# Nanobody replacements against a phage-related protein

The target is a phage-related protein.

Target sequence: MYTVEFYETSAGESDVWDFLEELRLKSVTNKDARIQYNQMVFYIDLLSKNGTRMPDKITKNINEDIWELRPGNNRVFYFYYRDNTFVLLHHFRKKSMKTPSQEIERAKRERDDYKKRKDADKK

Starting nanobody (VHH), numbered sequentially like the target: QLQLVESGGGLVQAGGSMRLSCAASGFISDYAMGWHRQAPGKQRELVAKIIVKWQNYDDSVKGRFTISRDNTKNTVYLQMNSLKVEDTAVYYCAARVLSGSRFTYYWGQGTQVTVSS

Predicted structure:
Amino acid sequence: MYTVEFYETSAGESDVWDFLEELRLKSVTNKDARIQYNQMVFYIDLLSKNGTRMPDKITKNINEDIWELRPGNNRVFYFYYRDNTFVLLHHFRKKSMKTPSQEIERAKRERDDYKKRKDADKK
Amino acid sequence: QLQLVESGGGLVQAGGSMRLSCAASGFISDYAMGWHRQAPGKQRELVAKIIVKWQNYDDSVKGRFTISRDNTKNTVYLQMNSLKVEDTAVYYCAARVLSGSRFTYYWGQGTQVTVSS
């Protein structure tokens, strides 16, 4: 079983965490939010149980060590960090015209920031 | 209206442990719950938060503090181990809510934690 962490900027902002909270709060009265919330929770739970050994429709390696979780029409970039930990970086909605390179570059910056700050915390 | 009441604070020696409780007047399973703290002369800061089965911690408390909840008792807990003098603060329970398009908080009244050397 793997640990799942949610990336935070130095200002304490967490894209995936805030998205989950938003979906959770809206799901009481909004069916689409409830479906998305349940999909997000289920897929993150699958990641924590199975790691990356799942079909491409669930998760896929995108570039280097950046992986993509695929809950419905939402996408969550993540990477493996040491000690059985996956770090969720940010989410985006799949769009037919969206260029994946911009999201990949953002995910790489988030990964590098996470690693830099975690290495600093070892002192 | 959700009401939050903290308990369990007090005086403890450095290296000791303490458990805070936050009793809620409503169902906490509907909210993102968290603990914040405010040290003298400083701004209130997030300590720990929990949604579903996932937790997040400020780096200064990671590995020492544990947030948990009991939905059947509508209670959120903060287990604090290996306490340091720097952990001295008023600790507040919080429920994060969405007001229009902005997150806001319901706050408890706070409980004082004092760590002596």

All structures and binding outcomes here are computed predictions, and none has been tested experimentally.

## 1. S29D

In the binder's CDR1 loop, S29 makes a backbone hydrogen bond to target R24. Does S29D damage binding?

Result: It doesn't; predicted binding is about the same, and the starting design remains the baseline, the best design so far. D29 keeps the bond, which probably depends little on the side chain.

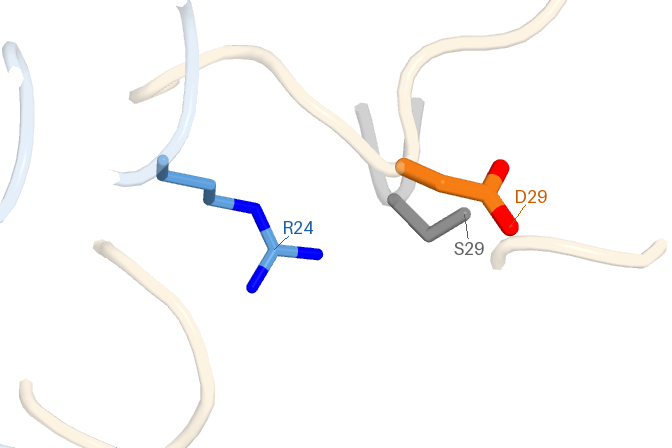
S29D beside target R24, with the old side chain gray, the new one orange and the target's residues blue. Dashes in these pictures mark polar contacts in a single prediction; some don't hold up in repeat predictions, and the text doesn't count them.

## 2. I51H+F103V

Binder I51, in CDR2, rests against target W17, L20 and E21, while F103, in CDR3, covers target D18, E21, E22 and L25. Is it true that I51H+F103V impairs recognition?

Result: True, predicted recognition is impaired, and the baseline stays. The mutant has no reliable modeled placement. A more polar histidine, a smaller valine or both may weaken packing.

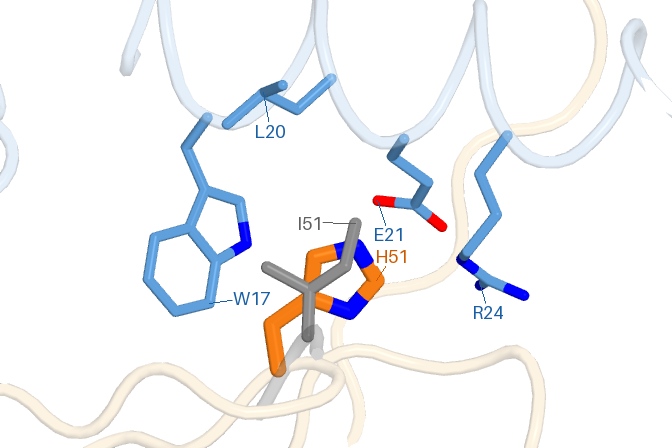
I51H with target W17, L20, E21 and R24.

## 3. S29D+W54G

Binder S29 bonds to target R24, and W54, in CDR2, lies against target F6, L20, V41 and I44. How does S29D+W54G compare with the baseline?

Result: It probably falls far short and is dropped. No convincing complex emerges. Because S29D alone is about neutral, the likely cause is glycine leaving this hydrophobic patch uncovered.

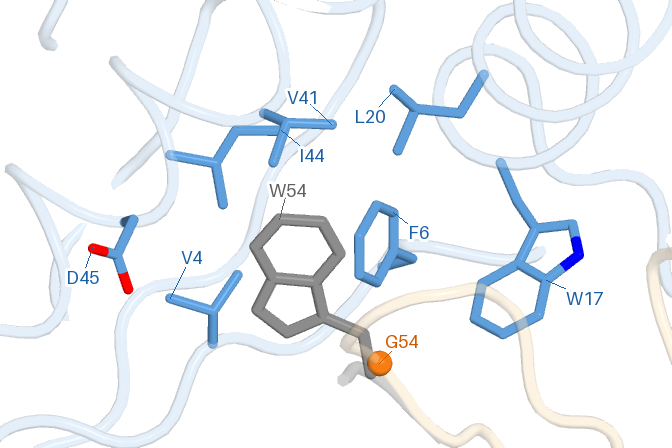
W54G laid onto the baseline's pose, near target F6, L20, V41 and I44.

## 4. R96Y+L98G

In CDR3, R96 forms salt bridges with target D18 and E21, and binder L98 leans on target L25 and K26. Does R96Y+L98G harm binding?

Result: It does; predicted binding suffers greatly, so the baseline holds. The new contacts are uncertain. Tyrosine lacks the charge for those bridges and glycine has no side chain to pack, so either could be responsible.

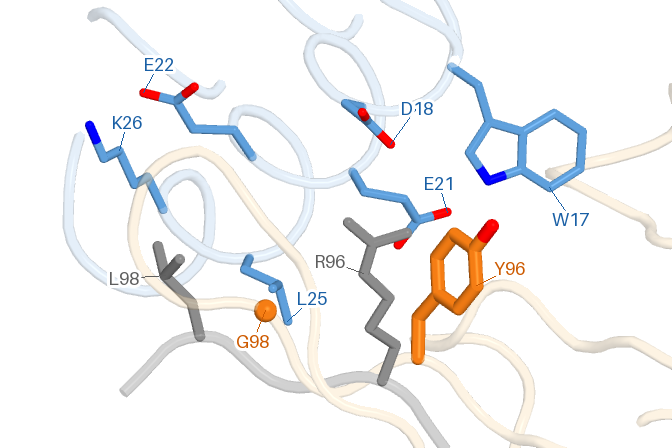
R96Y+L98G with target D18, E21, L25 and K26.

## 5. D30E+L98V

CDR1 residue D30 only grazes target R24 and L25, while binder L98 contacts target L25 and K26. D30E+L98V would impair recognition: true?

Result: True, modeled recognition is poorer, and neither replacement is kept. The mutant cannot be placed reliably. Valine may be too short to reach the target helix, though D30E could also contribute.

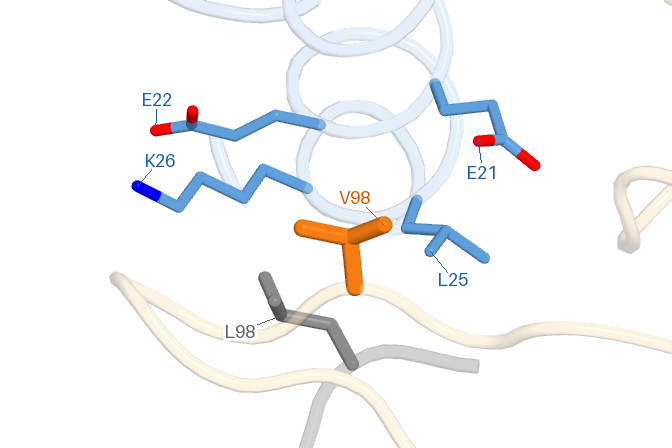
L98V overlaid on the baseline's pose, with target E21, E22, L25 and K26.

## 6. I50L+W54I

In CDR2, I50 brushes target W17, and W54 covers target F6, L20, V41 and I44. How does I50L+W54I fare against the baseline?

Result: It is predicted to do far worse and is set aside. With no dependable structure, the cause is unclear. Both new residues are hydrophobic, which suggests that size or shape matters too.

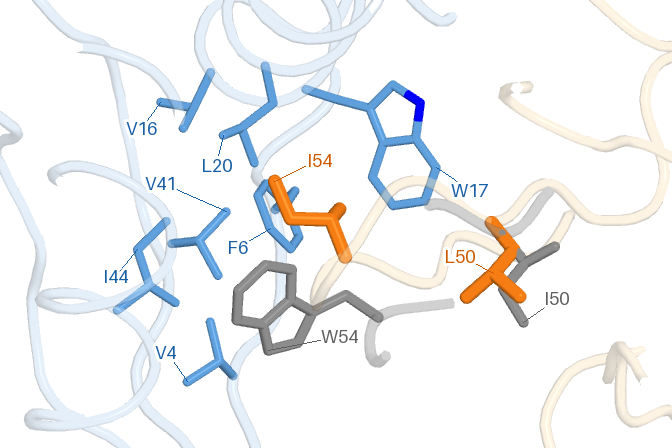
I50L+W54I on the baseline's pose, near target F6, W17, L20, V41 and I44.

## 7. V97M

CDR3 residue V97 makes only glancing contact with target L25. Does V97M weaken binding?

Result: It doesn't; computed binding is stable, and the baseline keeps V97. Methionine also just skims target L25, so its extra length apparently adds little.

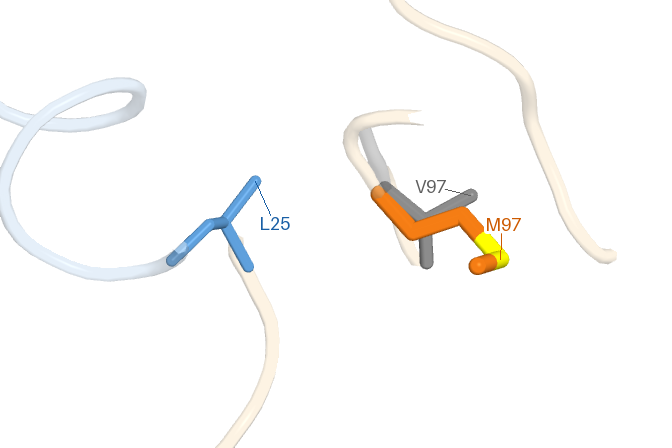
V97M beside target L25.

## 8. V52F+R96F

V52, in CDR2, sits against target Y37 and V41, and binder R96 pairs with target D18 and E21. Is it true that V52F+R96F hinders recognition?

Result: True, predicted recognition is far poorer, and the baseline stands. The binding geometry is unresolved. Losing the positive charge is again a plausible cause, but a bulky ring at binder position 52 might also crowd the target.

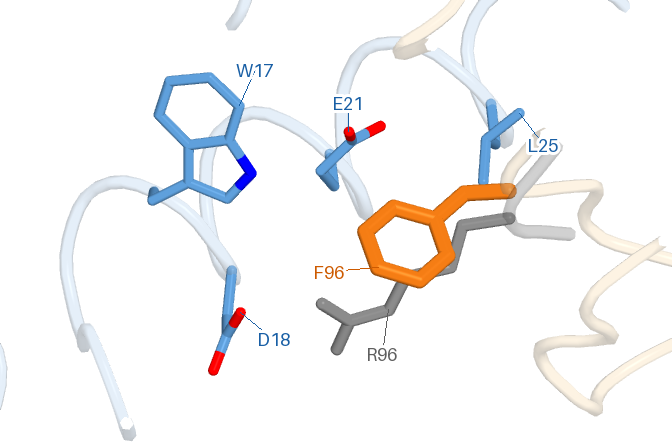
R96F with target W17, D18, E21 and L25.

## 9. A32G

The methyl group of A32, in CDR1, rests on target E21. How does A32G compare with the baseline?

Result: It probably outperforms it by a wide margin and becomes the new baseline. G32 only lightly meets target E21, R24 and L25, but binder Y31 gains a backbone hydrogen bond to target R24. Removing the methyl may give the loop the room or flexibility to form that bond.

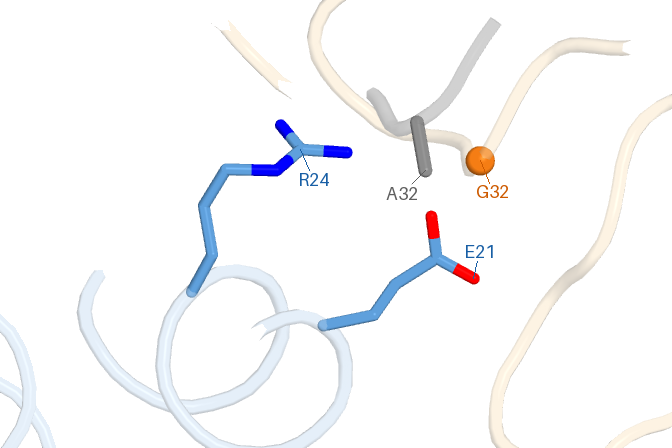
A32G with target E21 and R24.

## 10. N56W+V97I

N56, in CDR2, hydrogen-bonds to target E8 and touches target W17, while binder V97 skims target L25. Does N56W+V97I damage binding?

Result: It does; predicted binding suffers badly, and the pair is dropped. W56 keeps both interactions and also presses on target E8. Binder G32 gains a backbone hydrogen bond to target E21, while binder F103 loses target E22. These contacts do not explain so large a decline.

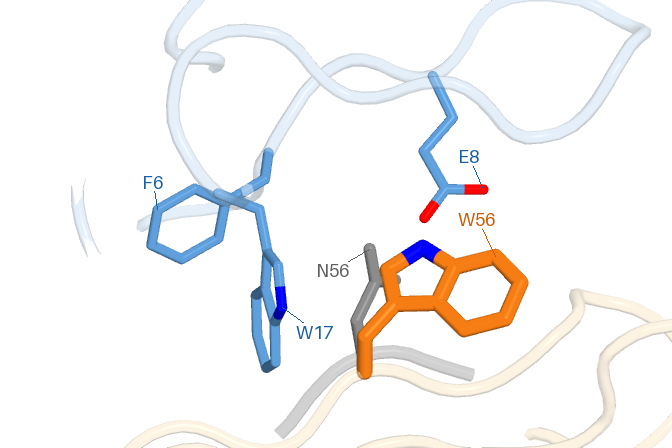
N56W with target F6, E8 and W17.

## 11. K49L+I51V

In CDR2, K49 forms a salt bridge with target E8 and lies along target W17. Binder I51 now contacts target W17, L20, E21 and R24. K49L+I51V would impair recognition: true?

Result: True, recognition is expected to fall sharply, so the baseline is unchanged. No trustworthy arrangement is found. Leucine cannot form the salt bridge and valine offers less packing surface, and either loss may matter.

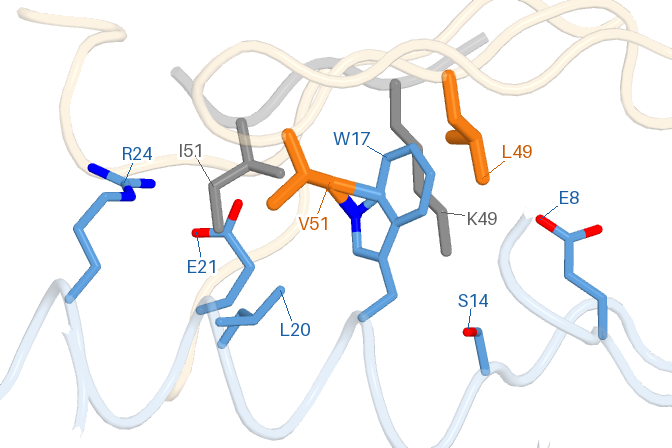
K49L+I51V with target E8, W17, L20, E21 and R24.

## 12. I51T+W54R

Binder I51 meets target W17, L20, E21 and R24, and binder W54 meets target F6, L20, V41 and I44. How does I51T+W54R measure up to the baseline?

Result: It probably underperforms by a wide margin and is discarded. Its placement is uncertain, but polar and charged groups plausibly suit this largely hydrophobic surface poorly.

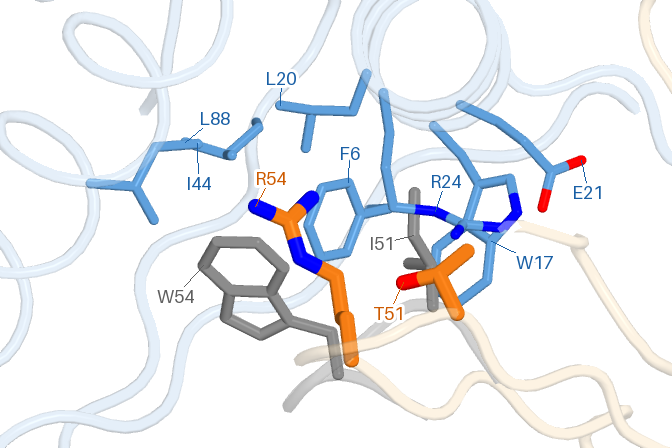
I51T+W54R laid onto the baseline's pose, near target F6, W17, L20 and I44.

## 13. G32D+N56L

Binder G32 grazes target E21, R24 and L25, and binder N56 bonds to target E8 beside target W17. Does G32D+N56L hurt binding?

Result: It does; modeled binding is far worse, and the baseline stays. The complex is too uncertain to show contacts. Aspartate may crowd or repel target E21, and leucine's side chain cannot hydrogen-bond to target E8.

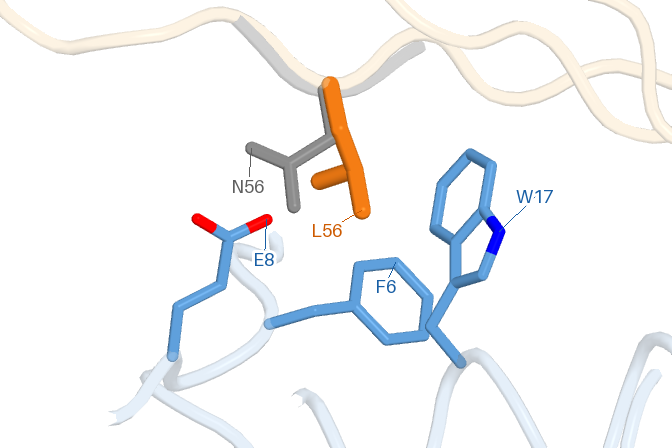
N56L overlaid on the baseline's pose, with target F6, E8 and W17.

## 14. I51M+N56S

Binder I51 nestles among target W17, L20, E21 and R24, while binder N56 engages target E8 and W17. Is it true that I51M+N56S impairs recognition?

Result: Not true; predicted recognition improves, and this mutant becomes the baseline. Both residues keep their partners, including the hydrogen bond to target E8, so the contacts leave the gain unexplained. Flexible methionine, compact serine or both may simply fit more comfortably.

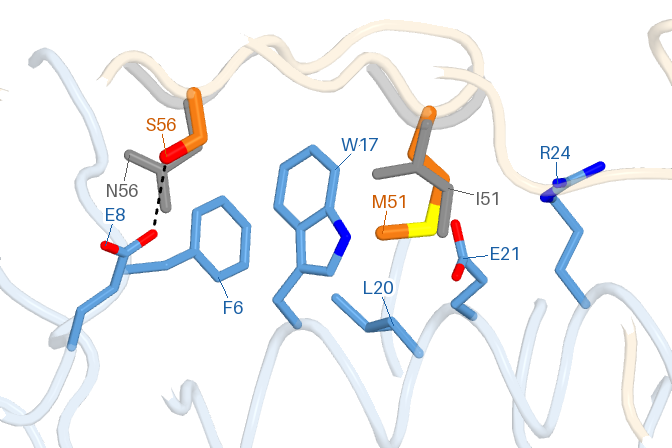
I51M+N56S with target E8, W17, L20, E21 and R24.

## 15. W54D+F103R

Binder W54 now touches target F6, W17, L20, V41 and I44, and binder F103 lies across target D18, E21 and E22. How does W54D+F103R compare with the baseline?

Result: It probably does far worse and is not kept. No clear binding mode emerges. Arginine might complement the acidic helix, but burying aspartate in the hydrophobic patch is likely costly, and both aromatic rings are gone.

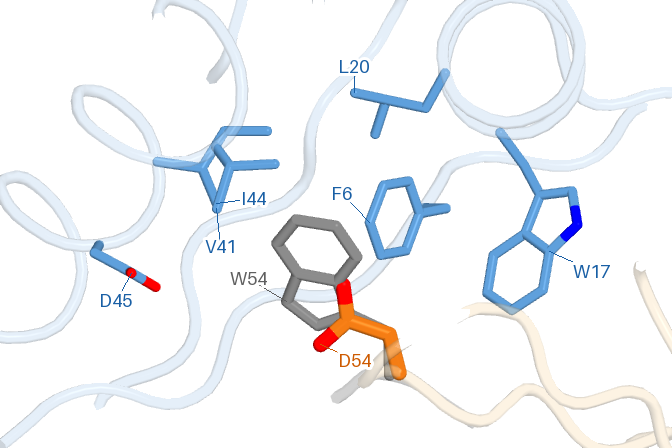
W54D on the baseline's pose, near target F6, W17, L20, V41 and I44.

## 16. G32N

Binder G32 has only faint contact with target E21, R24 and L25. Does G32N damage binding?

Result: It does; predicted binding drops steeply, so glycine stays. N32 presses on target E21 and hydrogen-bonds to it and to target R24. Binder R96 gains packing against E21, while R24 trades contact with binder M51 for binder V52. The added bonds apparently cannot repay the cost of fitting a side chain here.

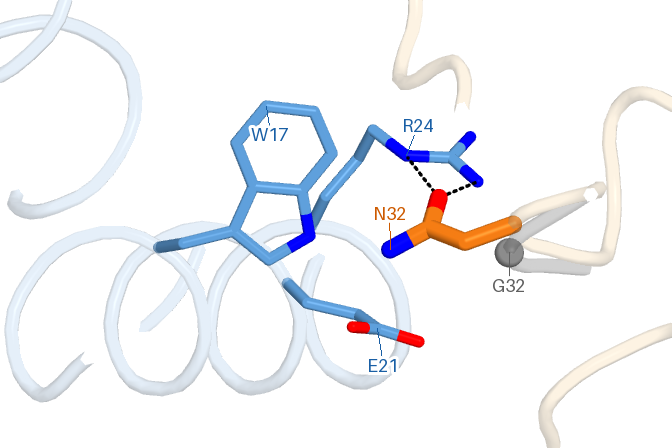
G32N with target W17, E21 and R24.

## 17. V52D+W54L

Binder V52 now only brushes target R24 and Y37, while binder W54 spans target F6, W17, L20, V41 and I44. V52D+W54L would impair recognition: true?

Result: Not true; recognition is predicted to improve, and both replacements join the baseline. D52 hydrogen-bonds to target Y37, which binder M51 now also touches. L54 retains target F6 and W17, and binder K53 loses its salt bridge to target D45. The gains around Y37 may outweigh the losses, though neither replacement is tested alone.

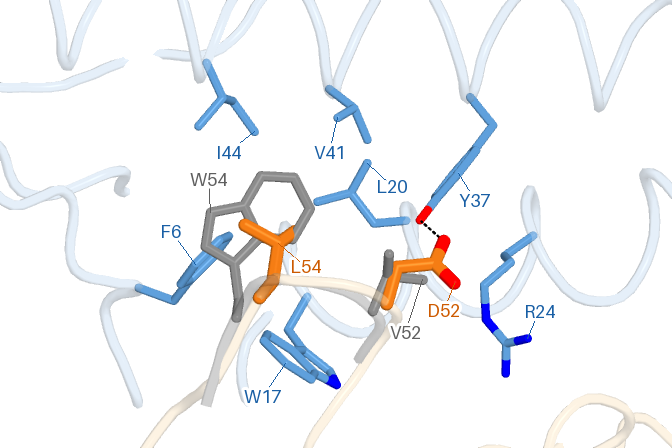
V52D+W54L with target F6, W17, R24 and Y37.

## 18. Y31N+R96K

Binder Y31 makes a backbone hydrogen bond to target R24, and binder R96 bridges to target D18 and E21. How does Y31N+R96K fare against the baseline?

Result: It probably underperforms and is dropped. K96 keeps both salt bridges, but N31 merely grazes target L25. Target R24 loses its backbone bonds with binder positions 29 and 31 and forms salt bridges with binder D30 and D52 instead. Binder L98 also loses target E22. The backbone bonds may be worth more than the new charge pairs.

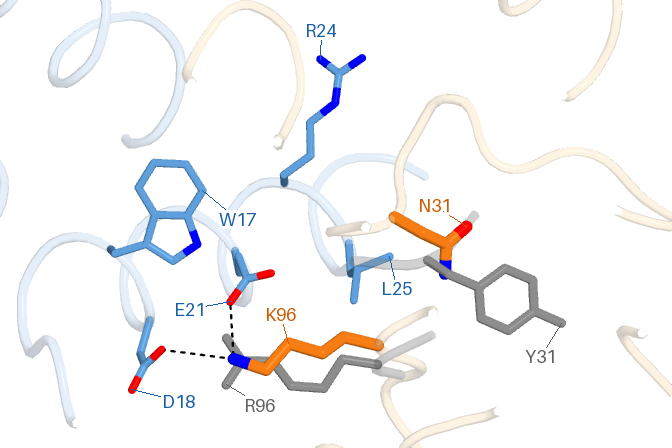
Y31N+R96K with target D18, E21, R24 and L25.

## 19. D52E+L54D

Binder D52 hydrogen-bonds to target Y37, and binder L54 rests on target F6 and W17. Does D52E+L54D harm binding?

Result: It does; computed binding suffers severely, and the baseline holds. The mutant's position on the target is uncertain. Aspartate probably suits the aromatic patch poorly, and the longer glutamate may misalign the bond to Y37.

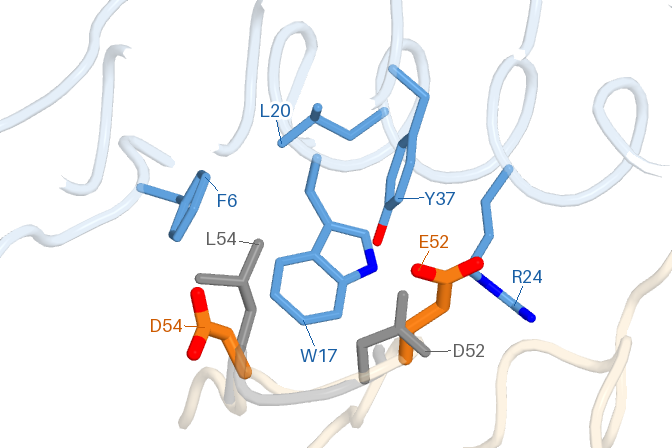
D52E+L54D laid onto the baseline's pose, near target F6, W17 and Y37.

## What this target wants from a binder

The best design is mutant 17, which carries A32G+I51M+V52D+W54L+N56S. It is predicted to bind far better than the starting nanobody, and its interface is modeled with confidence.

Final sequence: QLQLVESGGGLVQAGGSMRLSCAASGFISDYGMGWHRQAPGKQRELVAKIMDKLQSYDDSVKGRFTISRDNTKNTVYLQMNSLKVEDTAVYYCAARVLSGSRFTYYWGQGTQVTVSS

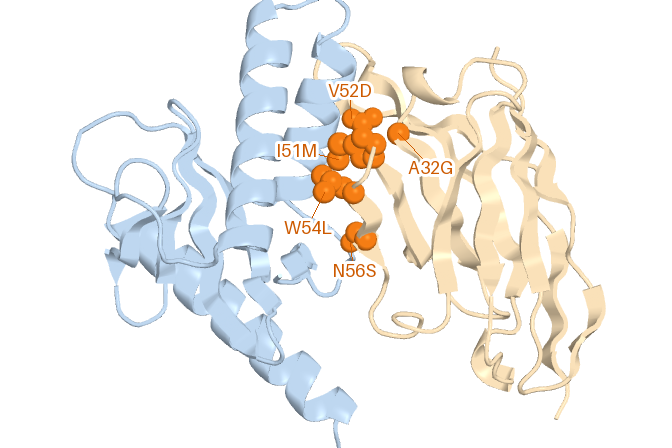
The final complex, with the target pale blue, the binder pale orange and the side chains that differ from the start as orange spheres.

The predictions favor a hydrophobic center in CDR2, with binder M51 against target W17, L20, E21, R24 and Y37, and binder L54 against target F6 and W17. Polar partners surround it: binder D52 bonds to target Y37, binder K49 pairs with target E8, and the small binder S56 touches target W17, though its bond to E8 is absent from the final model.

Along the target's acidic helix, the models favor a positive charge at binder position 96, facing target D18 and E21, with large nonpolar side chains at binder positions 98 and 103. In CDR1, glycine at position 32 is the clearest preference, beating both alanine and asparagine in single replacements. It accompanies backbone bonds from binder S29 and Y31 to target R24.

The predictions argue against adding a side chain at binder position 32, placing glycine or a charge at 54, removing the positive charge at 49 or 96, and shrinking 51, 98 or 103. Most of these warnings come from paired replacements, so the share owed to each position remains an inference.